# A helical minibinder against a DUF1330 domain-containing protein

The starting design was an 81-residue minibinder that lay with helices 1 and 4 against a mostly helical face of its target, a DUF1330 domain-containing protein from an Alphaproteobacteria bacterium.

Target sequence: MTAYLVAFGRVHKPEMMPEHEQHTPAVVAEYGGRYLVRGGTVVTLEGPAEDRRVVVVEFPDMASAQAFYESSGYRRVRDHLGDAVTADMFLLEGSCDEGQTKGKS

Starting binder: SELRAFYGEALKGIVKGEDPIELFERLKEKFKNSPVVQKVVDKVLKQIREKKLSGKNKQAIFDILFDNIVAARKELLKAAQ

Predicted starting complex, target first:
């Protein structure tokens, strides 16, 4: 099952972001992740307006996503940011495609 | 900036699993005209040697690199105040 890391973040100190933004993709890559959404436009369709920065990273499986999150490379970056970025972060298990047949992926 | 360019190249080398001594010595030569990069790379090399890290120790190398980049940036910001 593919896994997804989804983060909703608010950047309080933008000056702390440049090296962190350069560093984290290298650690994501080490765990087989790829960015699907990285701070792109958010359009709120229902509910309170979402004005936070959204990141979505796809990983090969939940174990890889968990290993990334627990890696020293990620933890050190995240801990250094501290309250410069406040975020809600989730690991989501992907769904199996229903109706998929052999030869489709 | 020279520091940003160095950082990007270092990260790529780590992901590829390059030997960290060879990687950072190559980058030291490439950025020989940047005093900031020279200071960072010397600290990184010292720590890599002290811990006897190889290309298998990617997380430790990531950590060392990150800490030294952050320290260098903090010093640059203080100098600009």
């Amino acid at each position: 099952m593919t896994a997804y890391l989804v983060a909703f973040g608010r950047v309080h100190k933008p000056e702390m972001m440049p090296e962190h933004e350069q560093h984290t993709p290298a650690v994501v890559a080490e765990y087989g992740g790829r960015y699907l959404v990285r701070g792109g436009t958010v359009v709120t369709l229902e509910g309170p307006a979402e004005d936070r920065r959204v990141v979505v990273v796809e990983f090969p499986d939940m174990a890889s996503a968990q290993a990334f999150y627990e890696s020293s490379g990620y933890r050190r970056v995240r801990d250094h940011l501290g309250d410069a970025v406040t975020a809600d972060m989730f690991l989501l298990e992907g769904s199996c495609d229903e109706g998929q047949t052999k030869g489709k992926s | 900036s020279e520091l940003r360019a160095f950082y990007g190249e270092a990260l790529k080398g780590i992901v590829k699993g390059e030997d960290p001594i060879e990687l950072f010595e190559r980058l030291k030569e490439k950025f020989k005209n940047s005093p900031v990069v020279q200071k960072v790379v010397d600290k990184v090399l010292k720590q890599i040697r002290e811990k006897k890290l190889s290309g298998k120790n990617k997380q430790a190398i990531f950590d060392i690199l990150f800490d030294n980049i952050v320290a260098a940036r903090k010093e640059l910001l203080k100098a600009a105040q």

Helix 1 covered the target's Q22, H23 and A26, while helix 4 ran from the target's E30 and Y31 past R76 and H80 to E19. Nothing was measured in a laboratory: structures and outcomes alike were computed. Each design was built on the current lead, the best so far, and compared with it. Edits always refer to binder residues.

## L11F/F66M

L11, in helix 1, rested on the target's Q22, H23 and A26, and F66, in helix 4, on its H23, R76, V77 and H80. Predicted affinity fell sharply, and no reliable pose emerged. Both edits kept hydrophobic character, so shape may have mattered at one or both sites.

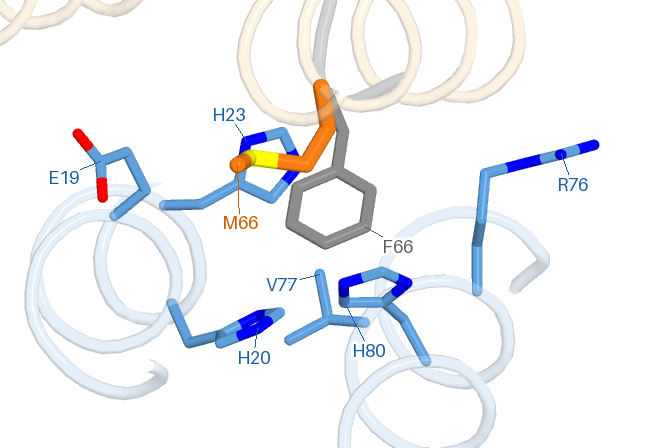
F66M overlaid on the earlier pose near H23, R76, V77 and H80, with the old side chain gray, the new one orange and target residues blue. Dashes in these pictures mark polar contacts in a single prediction; the text follows the consensus of the predictions, so the two can differ.

## L11N/R73D

L11 again changed, along with R73, which formed a salt bridge with the target's E19 and a hydrogen bond to its E15 backbone. The pair was predicted to weaken binding greatly, leaving the placement uncertain. Asparagine offers less nonpolar surface than leucine, and aspartate could have repelled E19.

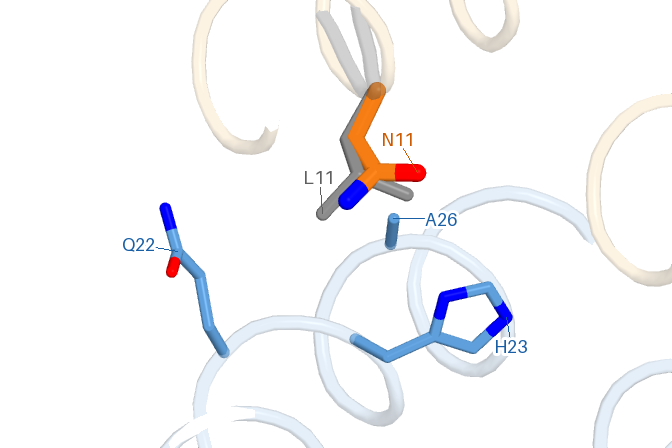
L11N overlaid on the earlier pose beside target Q22, H23 and A26.

## Q59N/D67Y

In helix 4, Q59 touched the target's Y31 and hydrogen-bonded to its G73 backbone, while D67 paired with its R76. This design scored far below the starting one and could not be placed with confidence. Tyrosine removed the charge complementing R76, a plausible cost that could not be separated from shortening Q59.

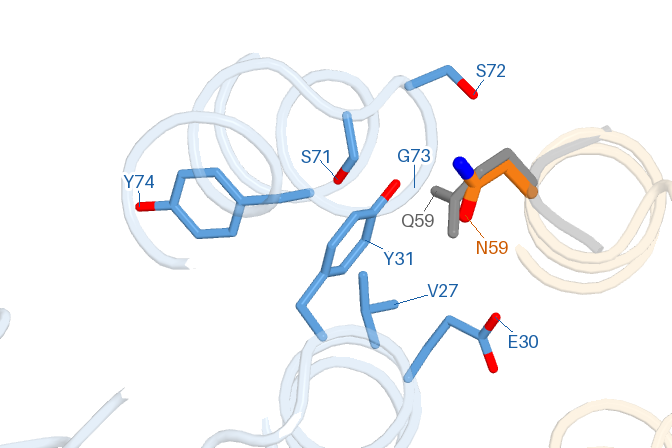
Q59N overlaid on the earlier pose near target Y31 and G73.

## F62Y/D63E

F62 lay against the target's H23, A26 and V27. D63 hydrogen-bonded to the target's S72 and G73 backbone and made a salt bridge with R76. Predicted binding was much weaker, with no dependable arrangement. The added hydroxyl or the longer acid may have crowded the interface.

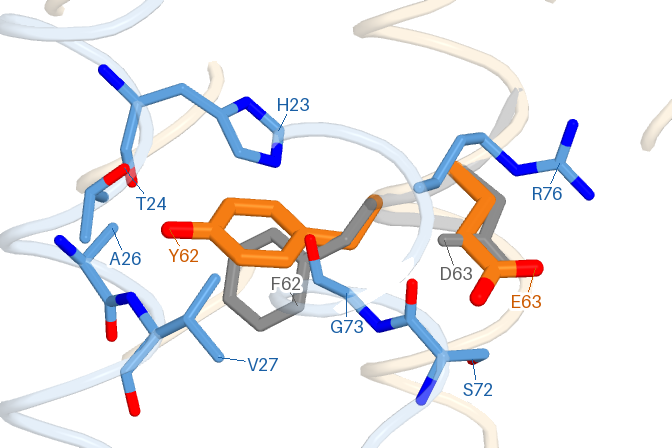
F62Y/D63E overlaid on the earlier pose among target H23, A26, V27, S72 and R76.

## Q59H/R73M

These edits replaced Q59, beside the target's Y31 and G73, and R73, the partner of its E19. The modelled interaction got far weaker and its geometry became uncertain. Histidine's rigid ring may have fitted poorly, and methionine had no polar group to offer E19.

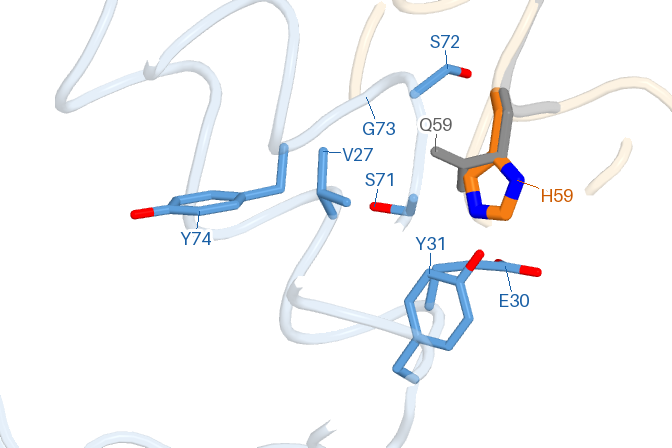
Q59H overlaid on the earlier pose near target E30, Y31 and G73.

## F66Y/V70W

F66 and V70, a helical turn apart, both leaned on the target's H80. Enlarging them brought a steep fall in predicted affinity, and no convincing complex formed. There may have been too little room for the hydroxyl, the indole ring or both.

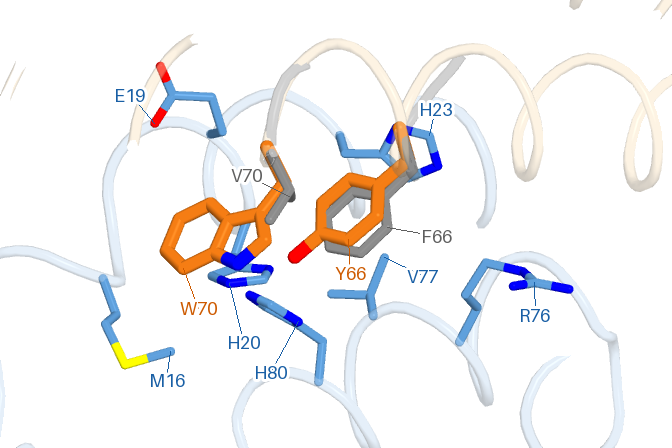
F66Y/V70W overlaid on the earlier pose near target H23, R76, V77 and H80.

## R4H/F62N

R4, in helix 1, touched the target's Q22 and made a backbone hydrogen bond with it; F62 covered the target's A26 and V27. The design scored well below the current lead, without a trustworthy pose. Losing the ring over that nonpolar patch was a likely cause, although R4H was not tested alone.

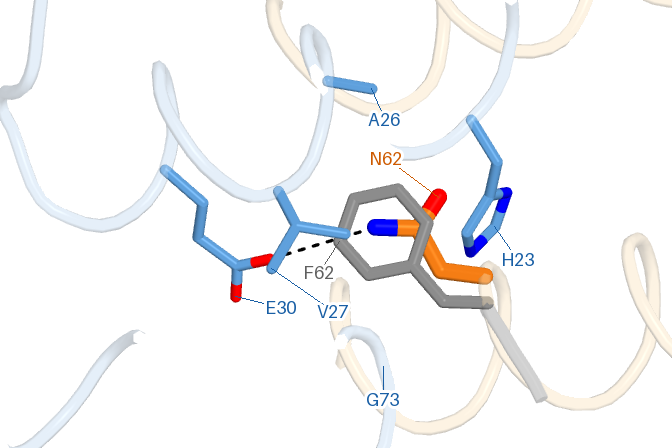
F62N beside target H23, A26 and V27.

## Q59D/D63V

Q59 and D63 both hydrogen-bonded to the target's G73 backbone, and D63 also engaged its S72 and R76. The edits were predicted to strengthen binding, and this design became the current lead.

D59 hydrogen-bonded to the target's Y31, and V63 packed against S72 and R76. The binder's F62 gained contact with the target's E30, while D67 lost its packing on R76 but kept the salt bridge. A short acid can accept a bond from tyrosine's hydroxyl, and valine sheds water more cheaply than aspartate. Either might have outweighed the polar contacts given up.

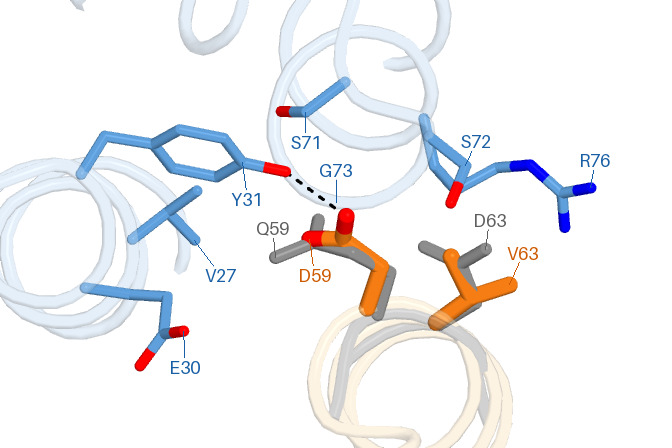
Q59D/D63V near target Y31, S72, G73 and R76.

## G8S/L11Q

In helix 1, G8 only grazed the target's Q22, whereas L11 spanned its Q22, H23 and A26. Predicted affinity dropped heavily. S8 remained marginal, and Q11 hydrogen-bonded to the Q22 backbone but packed only on A26. The binder's Y7 lost contact with the target's E19, K58 lost its salt bridge to the target's E30, and D59 lay near that like charge. The new hydrogen bond apparently did not repay these changes.

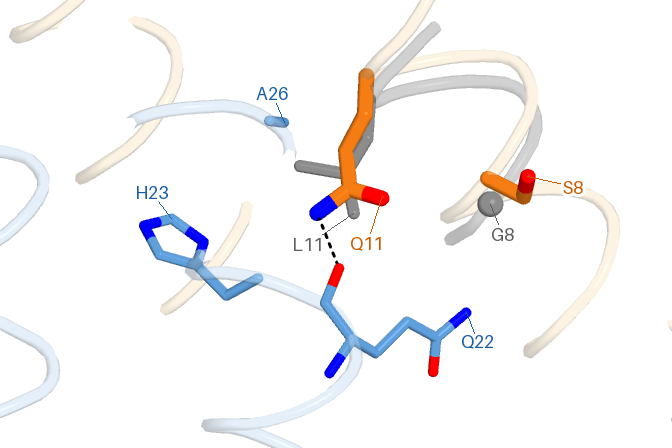
G8S/L11Q beside target Q22, H23 and A26.

## K58Q/R73Q

At opposite ends of the helix 4 contact, K58 and R73 formed salt bridges with the target's E30 and E19, respectively. With both neutralized, predicted binding was weaker. Q58 still touched E30 and Q73 hydrogen-bonded to E19, but the binder's F66 lost a contact with E19. Reduced attraction to one or both acids probably contributed.

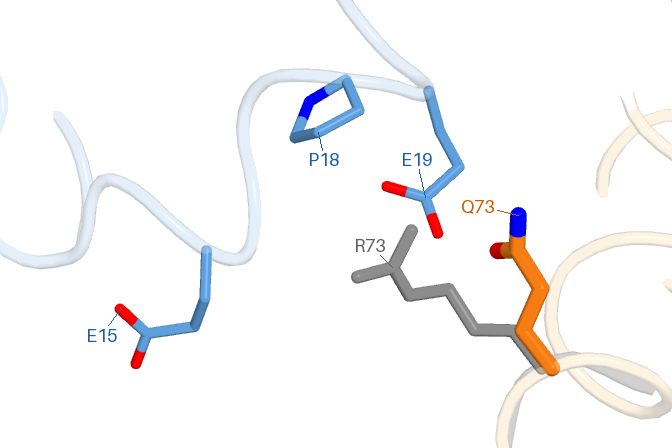
R73Q near target E15, P18 and E19.

## D67E/R73W

D67 paired with the target's R76, and R73 with its E19. This combination scored far below the current lead. E67 kept the salt bridge, while W73 merely packed on E19. A bulky ring may have been a poor partner for the carboxylate, though the longer acid at 67 could also have carried a cost.

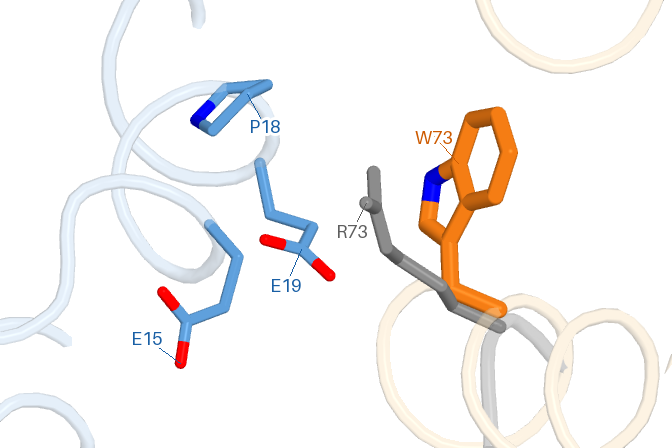
W73 of the R73W edit near target E15, P18 and E19.

## V70G/R73E

V70 rested on the target's H80, and R73 still paired with its E19. The modelled interaction weakened drastically, and the binder had no well-defined position. Glycine removes packing and tends to destabilize helices, while glutamate would have faced another acid.

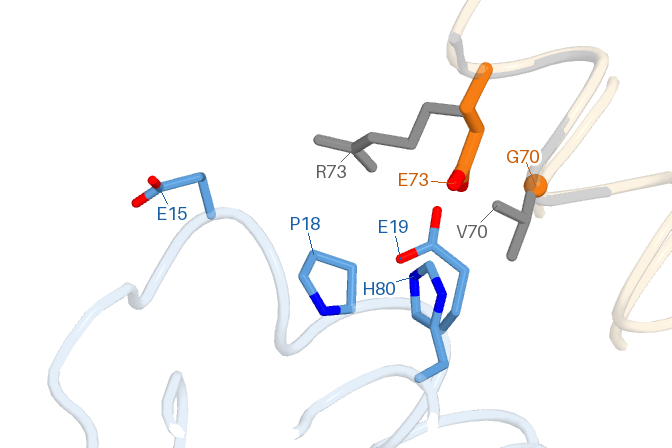
V70G/R73E overlaid on the earlier pose near target E19 and H80.

## Y7V/I69H

Y7, in helix 1, touched the target's E19, Q22 and H23 and hydrogen-bonded to H23. I69, in helix 4, scarcely reached E19. Predicted affinity rose, and both edits were carried forward in the current lead.

V7 still packed on Q22 and H23, while H69 packed on E19 and H23 and took over the hydrogen bond to H23. The binder's L65 gained contact with H23 as F62 lost it, and D67 packed on the target's R76 again. The edits may have cooperated, with the smaller valine leaving room for histidine to approach from the other helix.

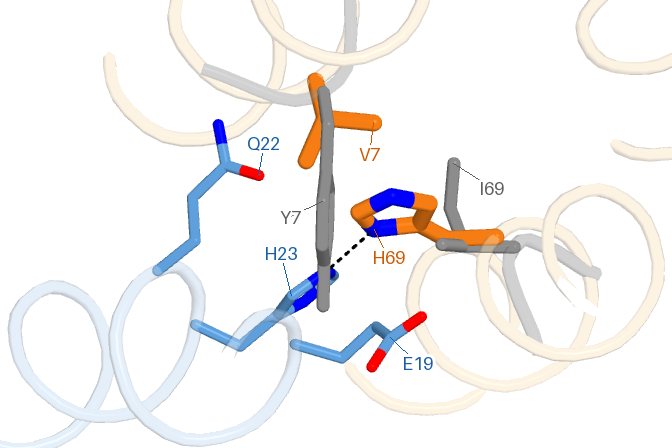
Y7V/I69H beside target E19, Q22 and H23.

## V7H/L65K

V7 and L65 both contacted the target's H23, and V7 also met its Q22. Replacing them was predicted to weaken binding severely, and no clear pose remained. Another ring might have crowded the binder's H69, and lysine would have put a charge where leucine had packed.

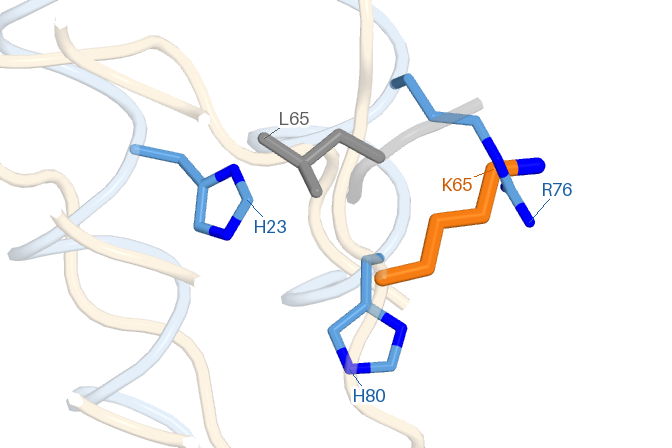
L65K overlaid on the earlier pose near target H23, R76 and H80.

## F62M/H69I

F62 now lay on the target's A26, V27 and E30, and H69 bridged its E19 and H23. Predicted binding was far weaker, with the complex left uncertain. Isoleucine could not hydrogen-bond to H23, and V7, unlike the original tyrosine, could not stand in. Methionine may also have covered the patch less well than a flat ring.

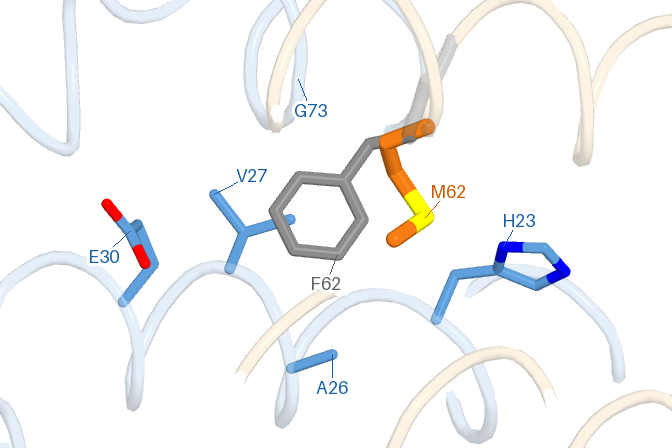
F62M overlaid on the earlier pose near target A26, V27 and E30.

## V15A/R73N

V15, in helix 1, touched the target's A26, and R73 held its salt bridge with E19. Predicted affinity was essentially unchanged, so the current lead stayed. A15 made no lasting contact, and N73 hydrogen-bonded to E19. This suggested that the V15 contact was dispensable and that a small polar residue could serve at 73, at least in this setting.

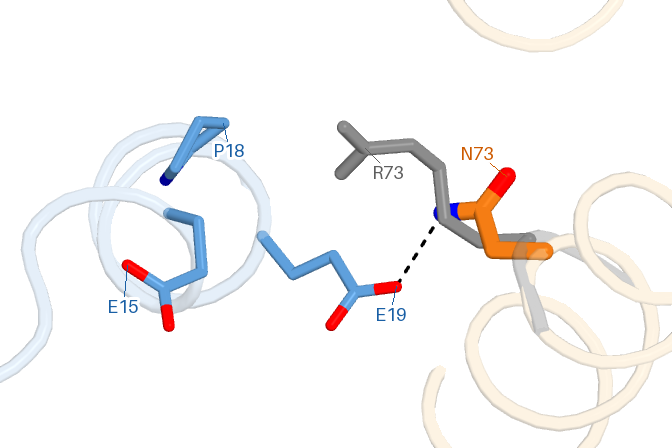
R73N near target E15, P18 and E19.

## D59V/A60M

D59 hydrogen-bonded to the target's Y31, while A60 only brushed its S72. The design scored much lower than the current lead and gave no credible pose. Valine could not keep the hydrogen bond, and methionine may have been too large beside S72.

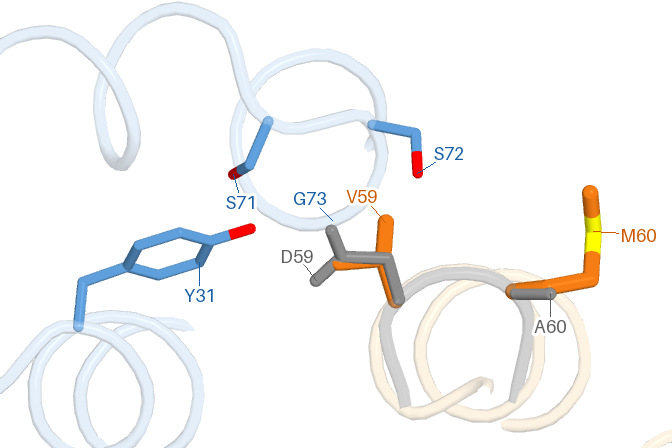
D59V/A60M overlaid on the earlier pose near target Y31, S71, S72 and G73.

## The final design and what the target favors

The best design carried Y7V/Q59D/D63V/I69H. It scored far above the start, with a confidently modelled interface.

Final binder: SELRAFVGEALKGIVKGEDPIELFERLKEKFKNSPVVQKVVDKVLKQIREKKLSGKNKDAIFVILFDNHVAARKELLKAAQ

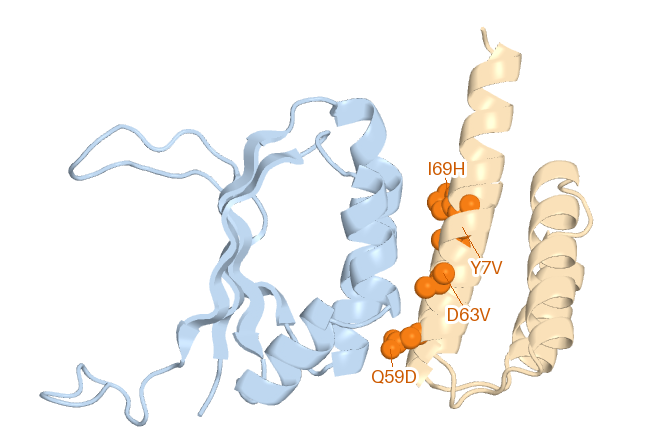
The final complex, with the target pale blue, the binder pale orange and the changed side chains as orange spheres.

Because edits came in pairs, preferences at single positions remain inferences. The predictions favor a nonpolar center on the binder: L11 against the target's Q22, H23 and A26, F62 over A26 and V27, F66 among H23, R76, V77 and H80, and V70 on H80. Every design that altered one of these scored far lower, even with similar side chains.

Around that center, they favor a small valine at binder position 7 together with H69 to hydrogen-bond to the target's H23, with L65 packed alongside. They also favor D59 facing the target's Y31 together with V63 against its S72 and R76, and D67 to pair with R76. At the edges, the binder's K58 suited the target's E30, and position 73 accepted arginine or asparagine opposite E19.

The predictions argue against polar or bulkier replacements in the center, acidic or hydrophobic residues at 73, and leaving the target's H23 or Y31 without a hydrogen-bonding partner.